Mutations in a minibinder modelled against DinB

The binder covered a largely helical surface of damage-inducible protein DinB from Bacteroidota, where aromatic and aliphatic side chains lay among charged ones. The binding effects described here were predicted by models, as were the structures, and none is an experimental finding.

Target sequence, possibly a single domain: MKSLFFELFAYNLDCNKRLITAFLSAGENVPDKSKKLFHHILTAHHVWNARLSGVAPAYGVWEAVPAVLEEKVNEENHILTGKILRQKDLSEIIDYKTSKGAPYSNNIRNILFHVVNHSTYHRGQIAMDFRDSGLEPLVTDYIFYKR

Starting 77-residue binder: GLLNHLEIEDILKKLGINVKYAKSNFVGYVKEDKGKDISSFEEVEISFDELYELAKLFSDDDNFDEKFEKAKKEALQ

A model of the two together, with the target as the first chain:
């Protein structure tokens, strides 16, 4: 269902924006693991958008993203996902290869759910890493976004 | 012809669509689908036909078409 995915990706965009703000506020105190995981959230979303659009990705899934580009990549990811949602049938099967070249296929619905679920999983890891480092963890529970 | 962001918001509210979730999709549509260089929802200008197609993506209402025509008629008064 497309309406649910528009809401889920609005949530995803907001959470990532809040993380960028938290990174700016913490500055040099941001743990290295949290930076790596957040960049992975951004580049994995980018790679999935590229696969869904049939184009080559501009980033590897673990590539570092310069801090000045974090907001741009987050916004571009959201914009392209919105275009996919407007233009494509979610039942369509997409053939793709992993970074290691293994072939797979899945429908757009499962891929888009994976992007949101994967981002939420890693944001949970970032929250733990912040707590372990003495920083205030970001609360990203979906139900709080809906209030 | 074209609706500004305030008219779009009013119609979305009449349709029961949460504007908070919809704004970025309207910006994305104008940027990517129409190829216009805008940066905010306040810069969005679209037709009633475009609003219909975008707004129905946010609705599960079986009566969406009737509700949209009512909101359109009210907006034109």
């Amino acid at each position: 269902m497309k309406s649910l995915f528009f809401e889920l990706f609005a949530y995803n965009l907001d959470c990532n924006k809040r993380l960028i703000t938290a990174f700016l506020s913490a500055g040099e105190n941001v743990p290295d693991k949290s930076k790596k995981l957040f960049h992975h959230i951004l580049t994995a979303h980018h790679v999935w958008n590229a696969r869904l659009s049939g184009v080559a990705p501009a980033y590897g899934v673990w590539e570092a993203v310069p801090a000045v580009l974090e907001e741009k990549v987050n916004e571009e990811n959201h914009i392209l996902t919105g275009k996919i949602l407007r233009q494509k049938d979610l039942s369509e099967i997409i053939d793709y290869k992993t970074s290691k070249g293994a072939p797979y296929s899945n429908n757009i619905r499962n891929i888009l759910f994976h992007v949101v679920n994967h981002s939420t999983y890693h944001r949970g890891q970032i929250a733990m890493d912040f707590r372990d480092s003495g920083l205030e963890p970001l609360v990203t529970d979906y139900i709080f976004y809906k209030r | 012809g074209l609706l500004n962001h305030l008219e779009i918001e009013d119609i979305l509210k009449k349709l029961g669509i949460n504007v908070k979730y919809a704004k970025s999709n309207f910006v994305g549509y104008v940027k990517e689908d129409k190829g216009k260089d805008i940066s905010s929802f306040e810069e969005v200008e679209i037709s009633f036909d475009e609003l219909y197609e975008l707004a129905k993506l946010f609705s599960d209402d079986d009566n969406f078409d009737e509700k949209f025509e009512k909101a359109k008629k009210e907006a034109l008064q």

The starting binder engaged this surface mainly through its second and third helices. These met the target near its N terminus (Ser3, Phe6, Ala10), in a middle segment (His78, Ile79, Arg86) and near its C terminus (Tyr145, Lys146). Each mutation was made in the best binder available at that point, termed the template, and judged against it.

The first design carried p.Asn18Asp, in a binder loop where the asparagine had no persistent contact with the target. The interaction was predicted to keep the strength of the template. Aspartate also found no lasting partner, so the added charge probably lay too far from the target to matter.

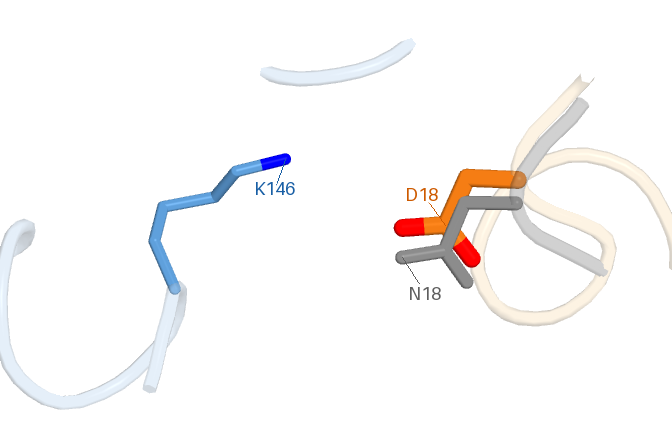
Binder p.Asn18Asp is shown with target Lys146, with the old side chain in gray, the new one in orange and target residues in blue. These views use one predicted model apiece and draw its polar contacts as dashes; only those that persist from model to model count as bonds in the text.

In helix 2, p.Asn25Gln lengthened a side chain that rested against target Phe6 and hydrogen-bonded to target Arg86. This was a neutral change for predicted binding. Glutamine kept both contacts, suggesting that the site had room for a longer amide.

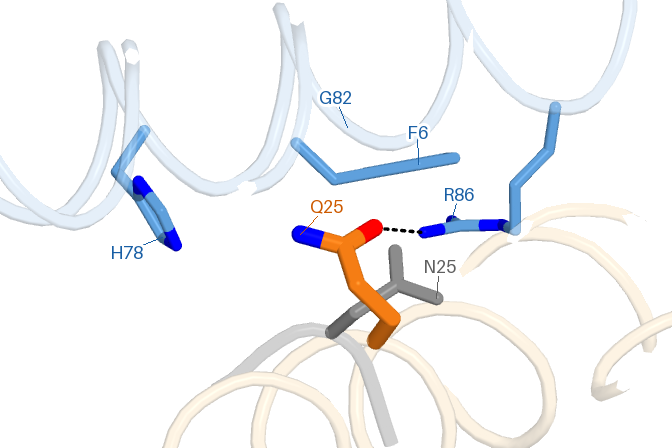
Binder p.Asn25Gln is shown with target Phe6, His78, Gly82 and Arg86.

The p.Leu57Pro mutation replaced a helix 3 leucine that lay against target Phe6 and Arg86 and formed a main-chain hydrogen bond with target Ser3. The variant was expected to be less able to bind. It could not be placed reliably on the target. Proline lacks an amide hydrogen and offers less reach than leucine, so it may have disturbed both the helix and its packing.

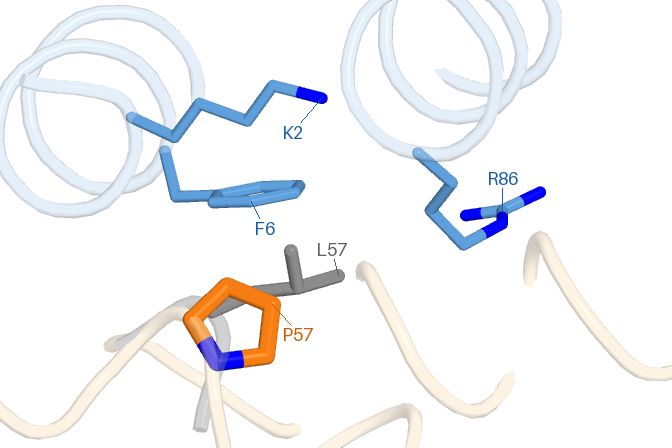
Binder p.Leu57Pro is shown with target Lys2, Phe6 and Arg86.

The p.Gly28Pro mutation fell within helix 2, where glycine only grazed target Arg86. The modelled interaction lost strength against the template. The binding arrangement became uncertain, plausibly because a proline ring in mid-helix distorted the segment bearing much of the interface.

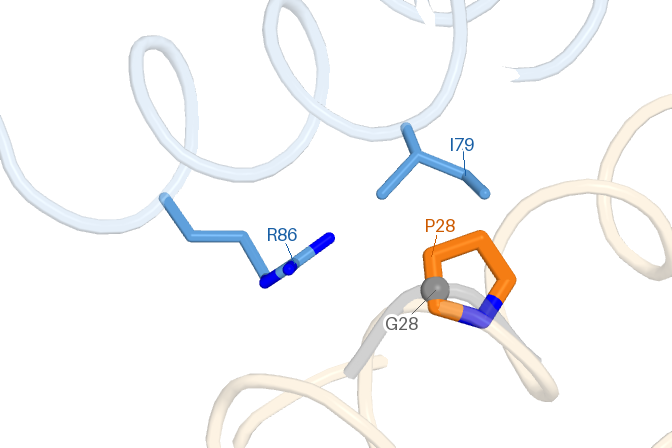
Binder p.Gly28Pro is shown with target Ile79 and Arg86.

With p.Lys20Arg, the design altered a helix 2 lysine that leaned on target Tyr145 and hydrogen-bonded to its backbone. Predicted binding was essentially unaffected. Arginine retained the packing without the hydrogen bond, which implied that this bond contributed little.

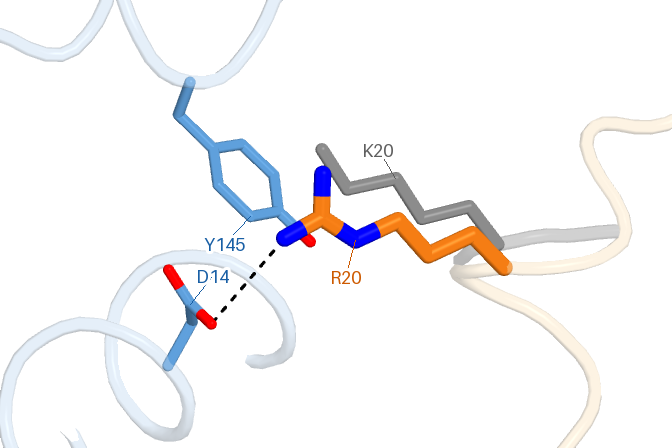
Binder p.Lys20Arg is shown with target Asp14 and Tyr145.

The p.Ser24Thr mutation added a methyl group to a helix 2 residue hydrogen-bonded to target His78. The binder was expected to remain just as able to bind. Threonine preserved the bond and also reached target Leu13, a contact apparently too modest to give an advantage.

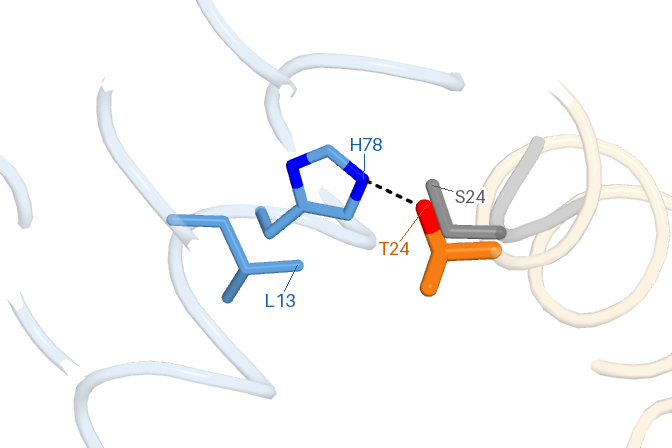
Binder p.Ser24Thr is shown with target Leu13 and His78.

Further along helix 2, p.Tyr29Phe removed the hydroxyl from a ring lying against target Arg86. The computed interaction matched that of the template. Phenylalanine made the same contact, suggesting that the ring was the part that served the arginine.

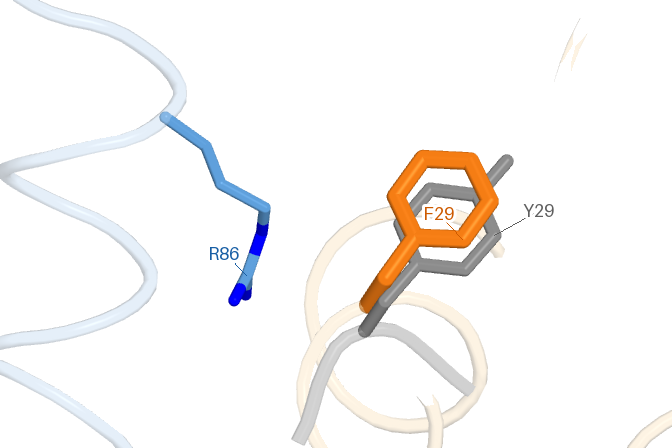
Binder p.Tyr29Phe is shown with target Arg86.

In p.Leu57Phe, an aromatic ring replaced the leucine that contacted target Phe6 and Arg86 and shared a backbone hydrogen bond with target Ser3. The change was predicted to be neutral for binding. Phenylalanine kept the nonpolar contacts and added target Lys2, although the Ser3 bond was no longer seen. A bulky hydrophobic side chain thus seemed sufficient here.

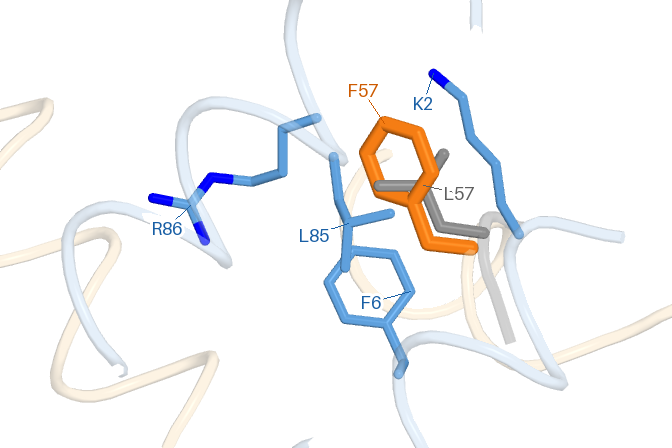
Binder p.Leu57Phe is shown with target Lys2, Phe6, Leu85 and Arg86.

The p.Asp60Glu mutation extended a loop residue that touched target Met1 and hydrogen-bonded to target Ser3. The variant was modelled as binding about as well as the template. Glutamate gave up Met1 but held Ser3, so either carboxylate appeared able to serve as the polar partner.

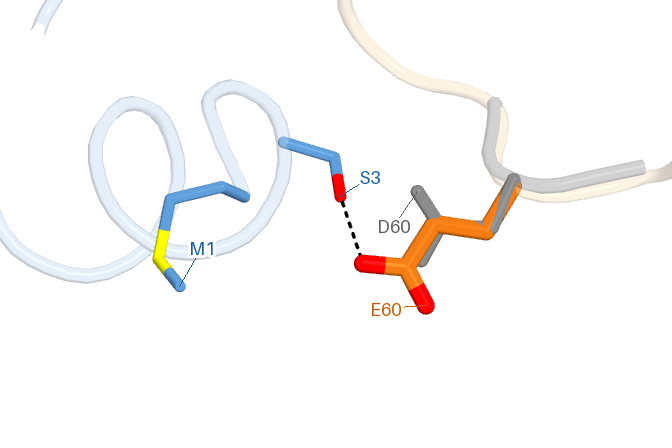
Binder p.Asp60Glu is shown with target Met1 and Ser3.

In helix 3, p.Phe58Met replaced a ring that sat against target Phe6. The predicted interaction gained strength, and this design became the template. Methionine still contacted Phe6, while binder Leu54 now met target Arg86. The flexible, unbranched side chain may have let the helix settle more closely on the target.

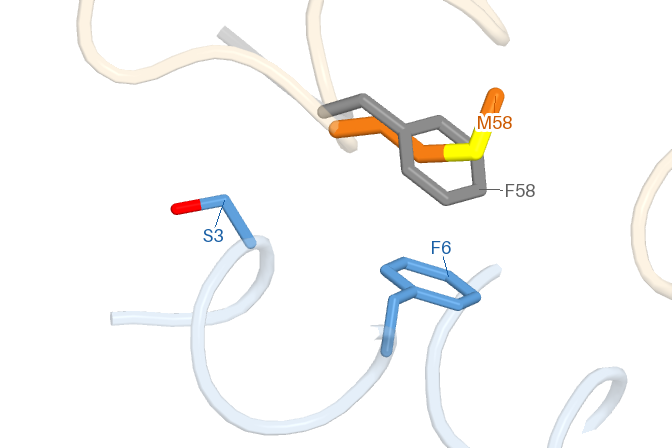
Binder p.Phe58Met is shown with target Ser3 and Phe6.

On the Met58 template, p.Leu57Gly removed a side chain that lay against target Arg86, at a residue still linked to target Ser3 through the backbone. This was a setback for predicted binding. Glycine only brushed target Lys2, Ser3 and Phe6. Binder Gly28 lost a backbone hydrogen bond to Arg86, and a new salt bridge between binder Glu32 and target Lys83 did not compensate. Taken with the proline and phenylalanine results, this suggested a need for hydrophobic bulk compatible with a helix.

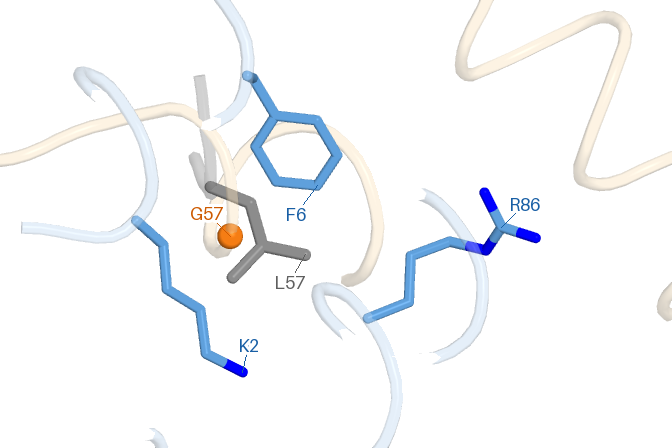
Binder p.Leu57Gly is shown with target Lys2, Phe6 and Arg86.

The p.Tyr21Phe mutation altered a helix 2 tyrosine that rested on target Tyr145 and hydrogen-bonded to its backbone. The variant was expected to bind equally well. Phenylalanine lost the bond but contacted target Glu7, Ala10, Tyr145 and Lys146, so ring packing seemed to suffice.

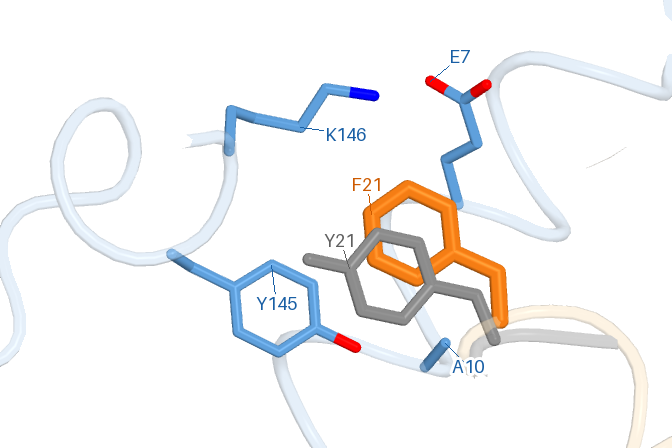
Binder p.Tyr21Phe is shown with target Glu7, Ala10, Tyr145 and Lys146.

The p.Asn25Leu mutation replaced the asparagine beside target Phe6, which in this template bonded to target Arg86 through both side chain and backbone. The modelled interaction was far weaker, and no dependable placement on the target emerged. Leucine resembles asparagine in size but has no side-chain group for hydrogen bonding. Since glutamine had been tolerated, the loss of a polar group was a plausible cause.

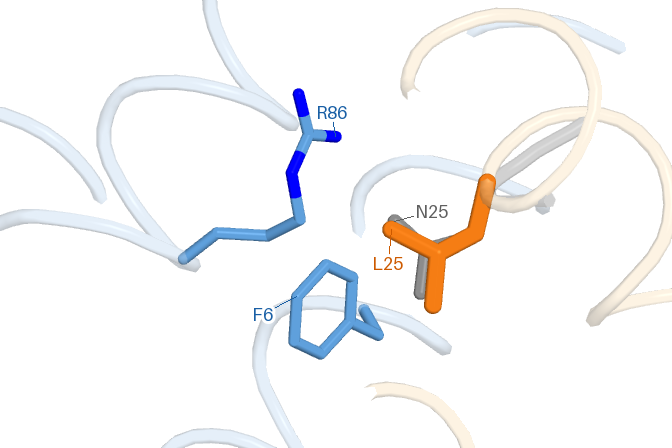
Binder p.Asn25Leu is shown with target Phe6 and Arg86.

In p.Lys31Arg, the helix 2 residue exchanged was only in marginal contact with target Ile79. The effect on predicted binding was neutral. Arginine remained just as peripheral, consistent with a loosely held position that accepted either basic residue.

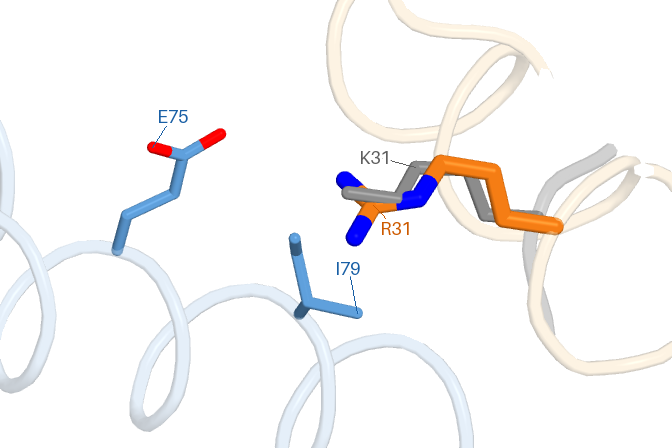
Binder p.Lys31Arg is shown with target Glu75 and Ile79.

The p.Asp60Gly mutation removed the loop carboxylate that hydrogen-bonded to target Ser3. The binder was predicted to be less able to bind. Glycine scarcely reached Ser3, and binder Asn25 lost its backbone bond to target Arg86. Given that glutamate had been accepted, the Ser3 bond probably helped secure this edge, although greater loop flexibility could also have contributed.

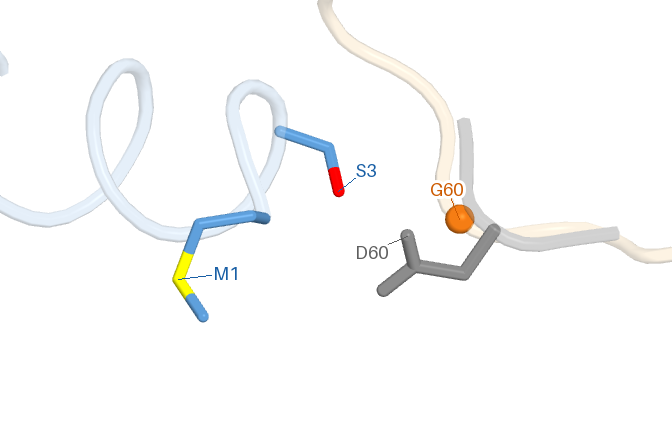
Binder p.Asp60Gly is shown with target Met1 and Ser3.

The p.Glu32Ser mutation shortened a helix 2 side chain that lay against target Ile79. The computed interaction gained greatly in strength, and the design became the template, with Met58 retained. Serine hydrogen-bonded to target Arg86, and binder Ser24 now nestled against target His78, while binder Asn25 and Gly28 lost their backbone bonds to Arg86. Removing a long, charged side chain from beside a nonpolar residue may have let the helix seat better, though these contact changes did not fully explain the size of the effect.

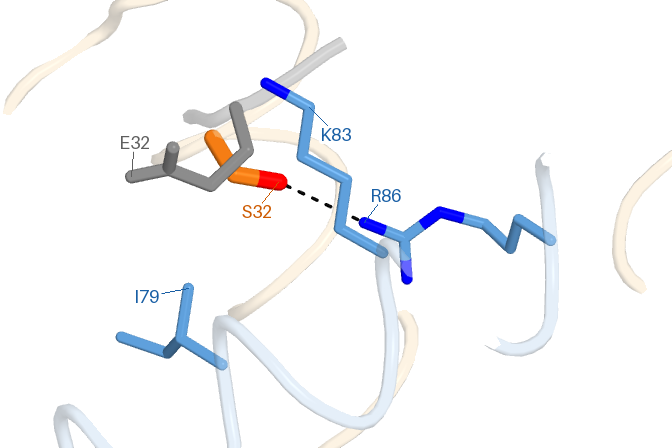
Binder p.Glu32Ser is shown with target Ile79, Lys83 and Arg86.

The p.Tyr21Phe mutation was then made in the Ser32 template, where tyrosine contacted target Glu7, Tyr145 and Lys146 and bonded to the Tyr145 backbone. It was again neutral for predicted binding. Phenylalanine kept the same neighbours without the bond, supporting the view that the hydroxyl was dispensable.

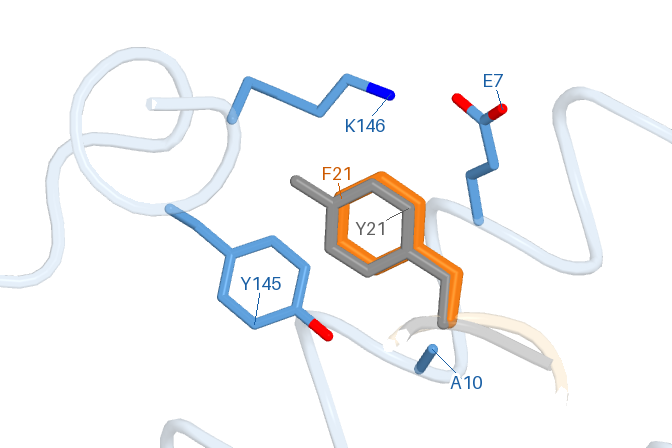
Binder p.Tyr21Phe is shown with target Glu7, Ala10, Tyr145 and Lys146.

The p.Asn25Trp mutation replaced an asparagine that by now retained only its contact with target Phe6. The variant was expected to be better able to bind, and it became the template. Tryptophan spread across target Phe6, Phe9, His78, Thr81 and Gly82 and hydrogen-bonded to the Phe6 backbone. Its indole apparently filled a hollow between target helices while supplying a hydrogen-bond donor, which leucine lacked. Leucine had been tested before Ser32 was introduced, however, so the comparison was indirect.

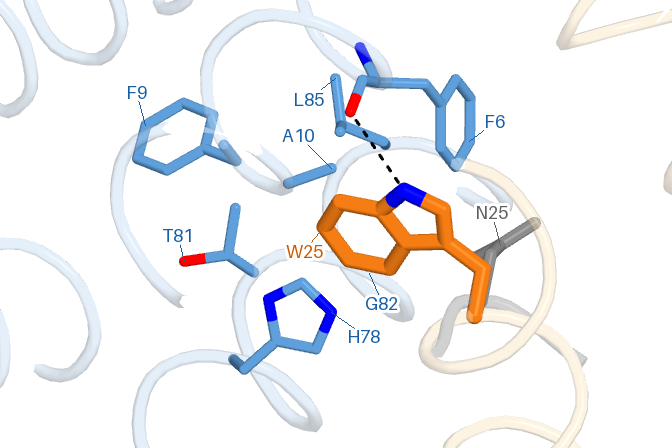
Binder p.Asn25Trp is shown with target Phe6, Phe9, Ala10, His78, Thr81, Gly82 and Leu85.

The best design overall combined p.Phe58Met, p.Glu32Ser and p.Asn25Trp. It had a confidently modelled interface and was predicted to bind far better than the starting binder.

Final binder: GLLNHLEIEDILKKLGINVKYAKSWFVGYVKSDKGKDISSFEEVEISFDELYELAKLMSDDDNFDEKFEKAKKEALQ

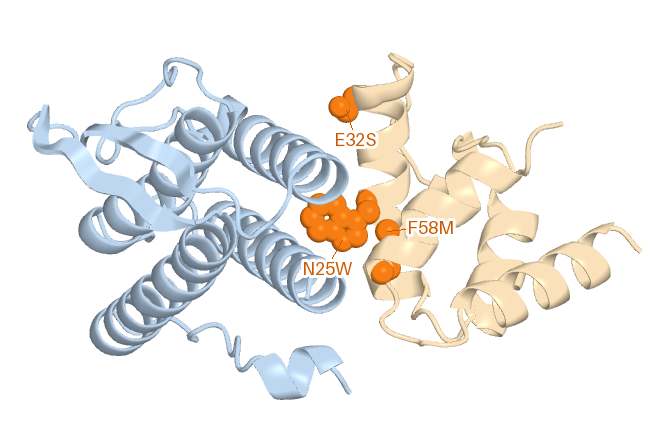
The final complex is shown with the target in pale blue, the binder in pale orange and the side chains that differ from the start as orange spheres.

The predictions favored an interface centred on target Phe6 and Arg86. At binder position 25 they preferred tryptophan, a broad ring able to hydrogen-bond beside Phe6. Position 57 suited a large hydrophobic residue, either leucine or phenylalanine, and position 58 suited methionine better than phenylalanine. Target Arg86 was flanked in the final model by binder Tyr29, Leu54 and Leu57 and formed a salt bridge with binder Asp33, although positions 33 and 54 were never varied. At position 32, a small serine was strongly preferred to glutamate, even though its bond to Arg86 was not evident in the final model.

Around this centre, the predictions accepted either tyrosine or phenylalanine at binder positions 21 and 29, a small hydroxyl residue at 24 facing target His78, and either acidic residue at 60 near target Ser3. Conservative exchanges at binder positions 18, 20 and 31 offered no gain, although Lys31 paired with target Glu75 in the final model. The predictions disfavored proline at helical positions 28 and 57, glycine at 57 and 60, and especially leucine at 25.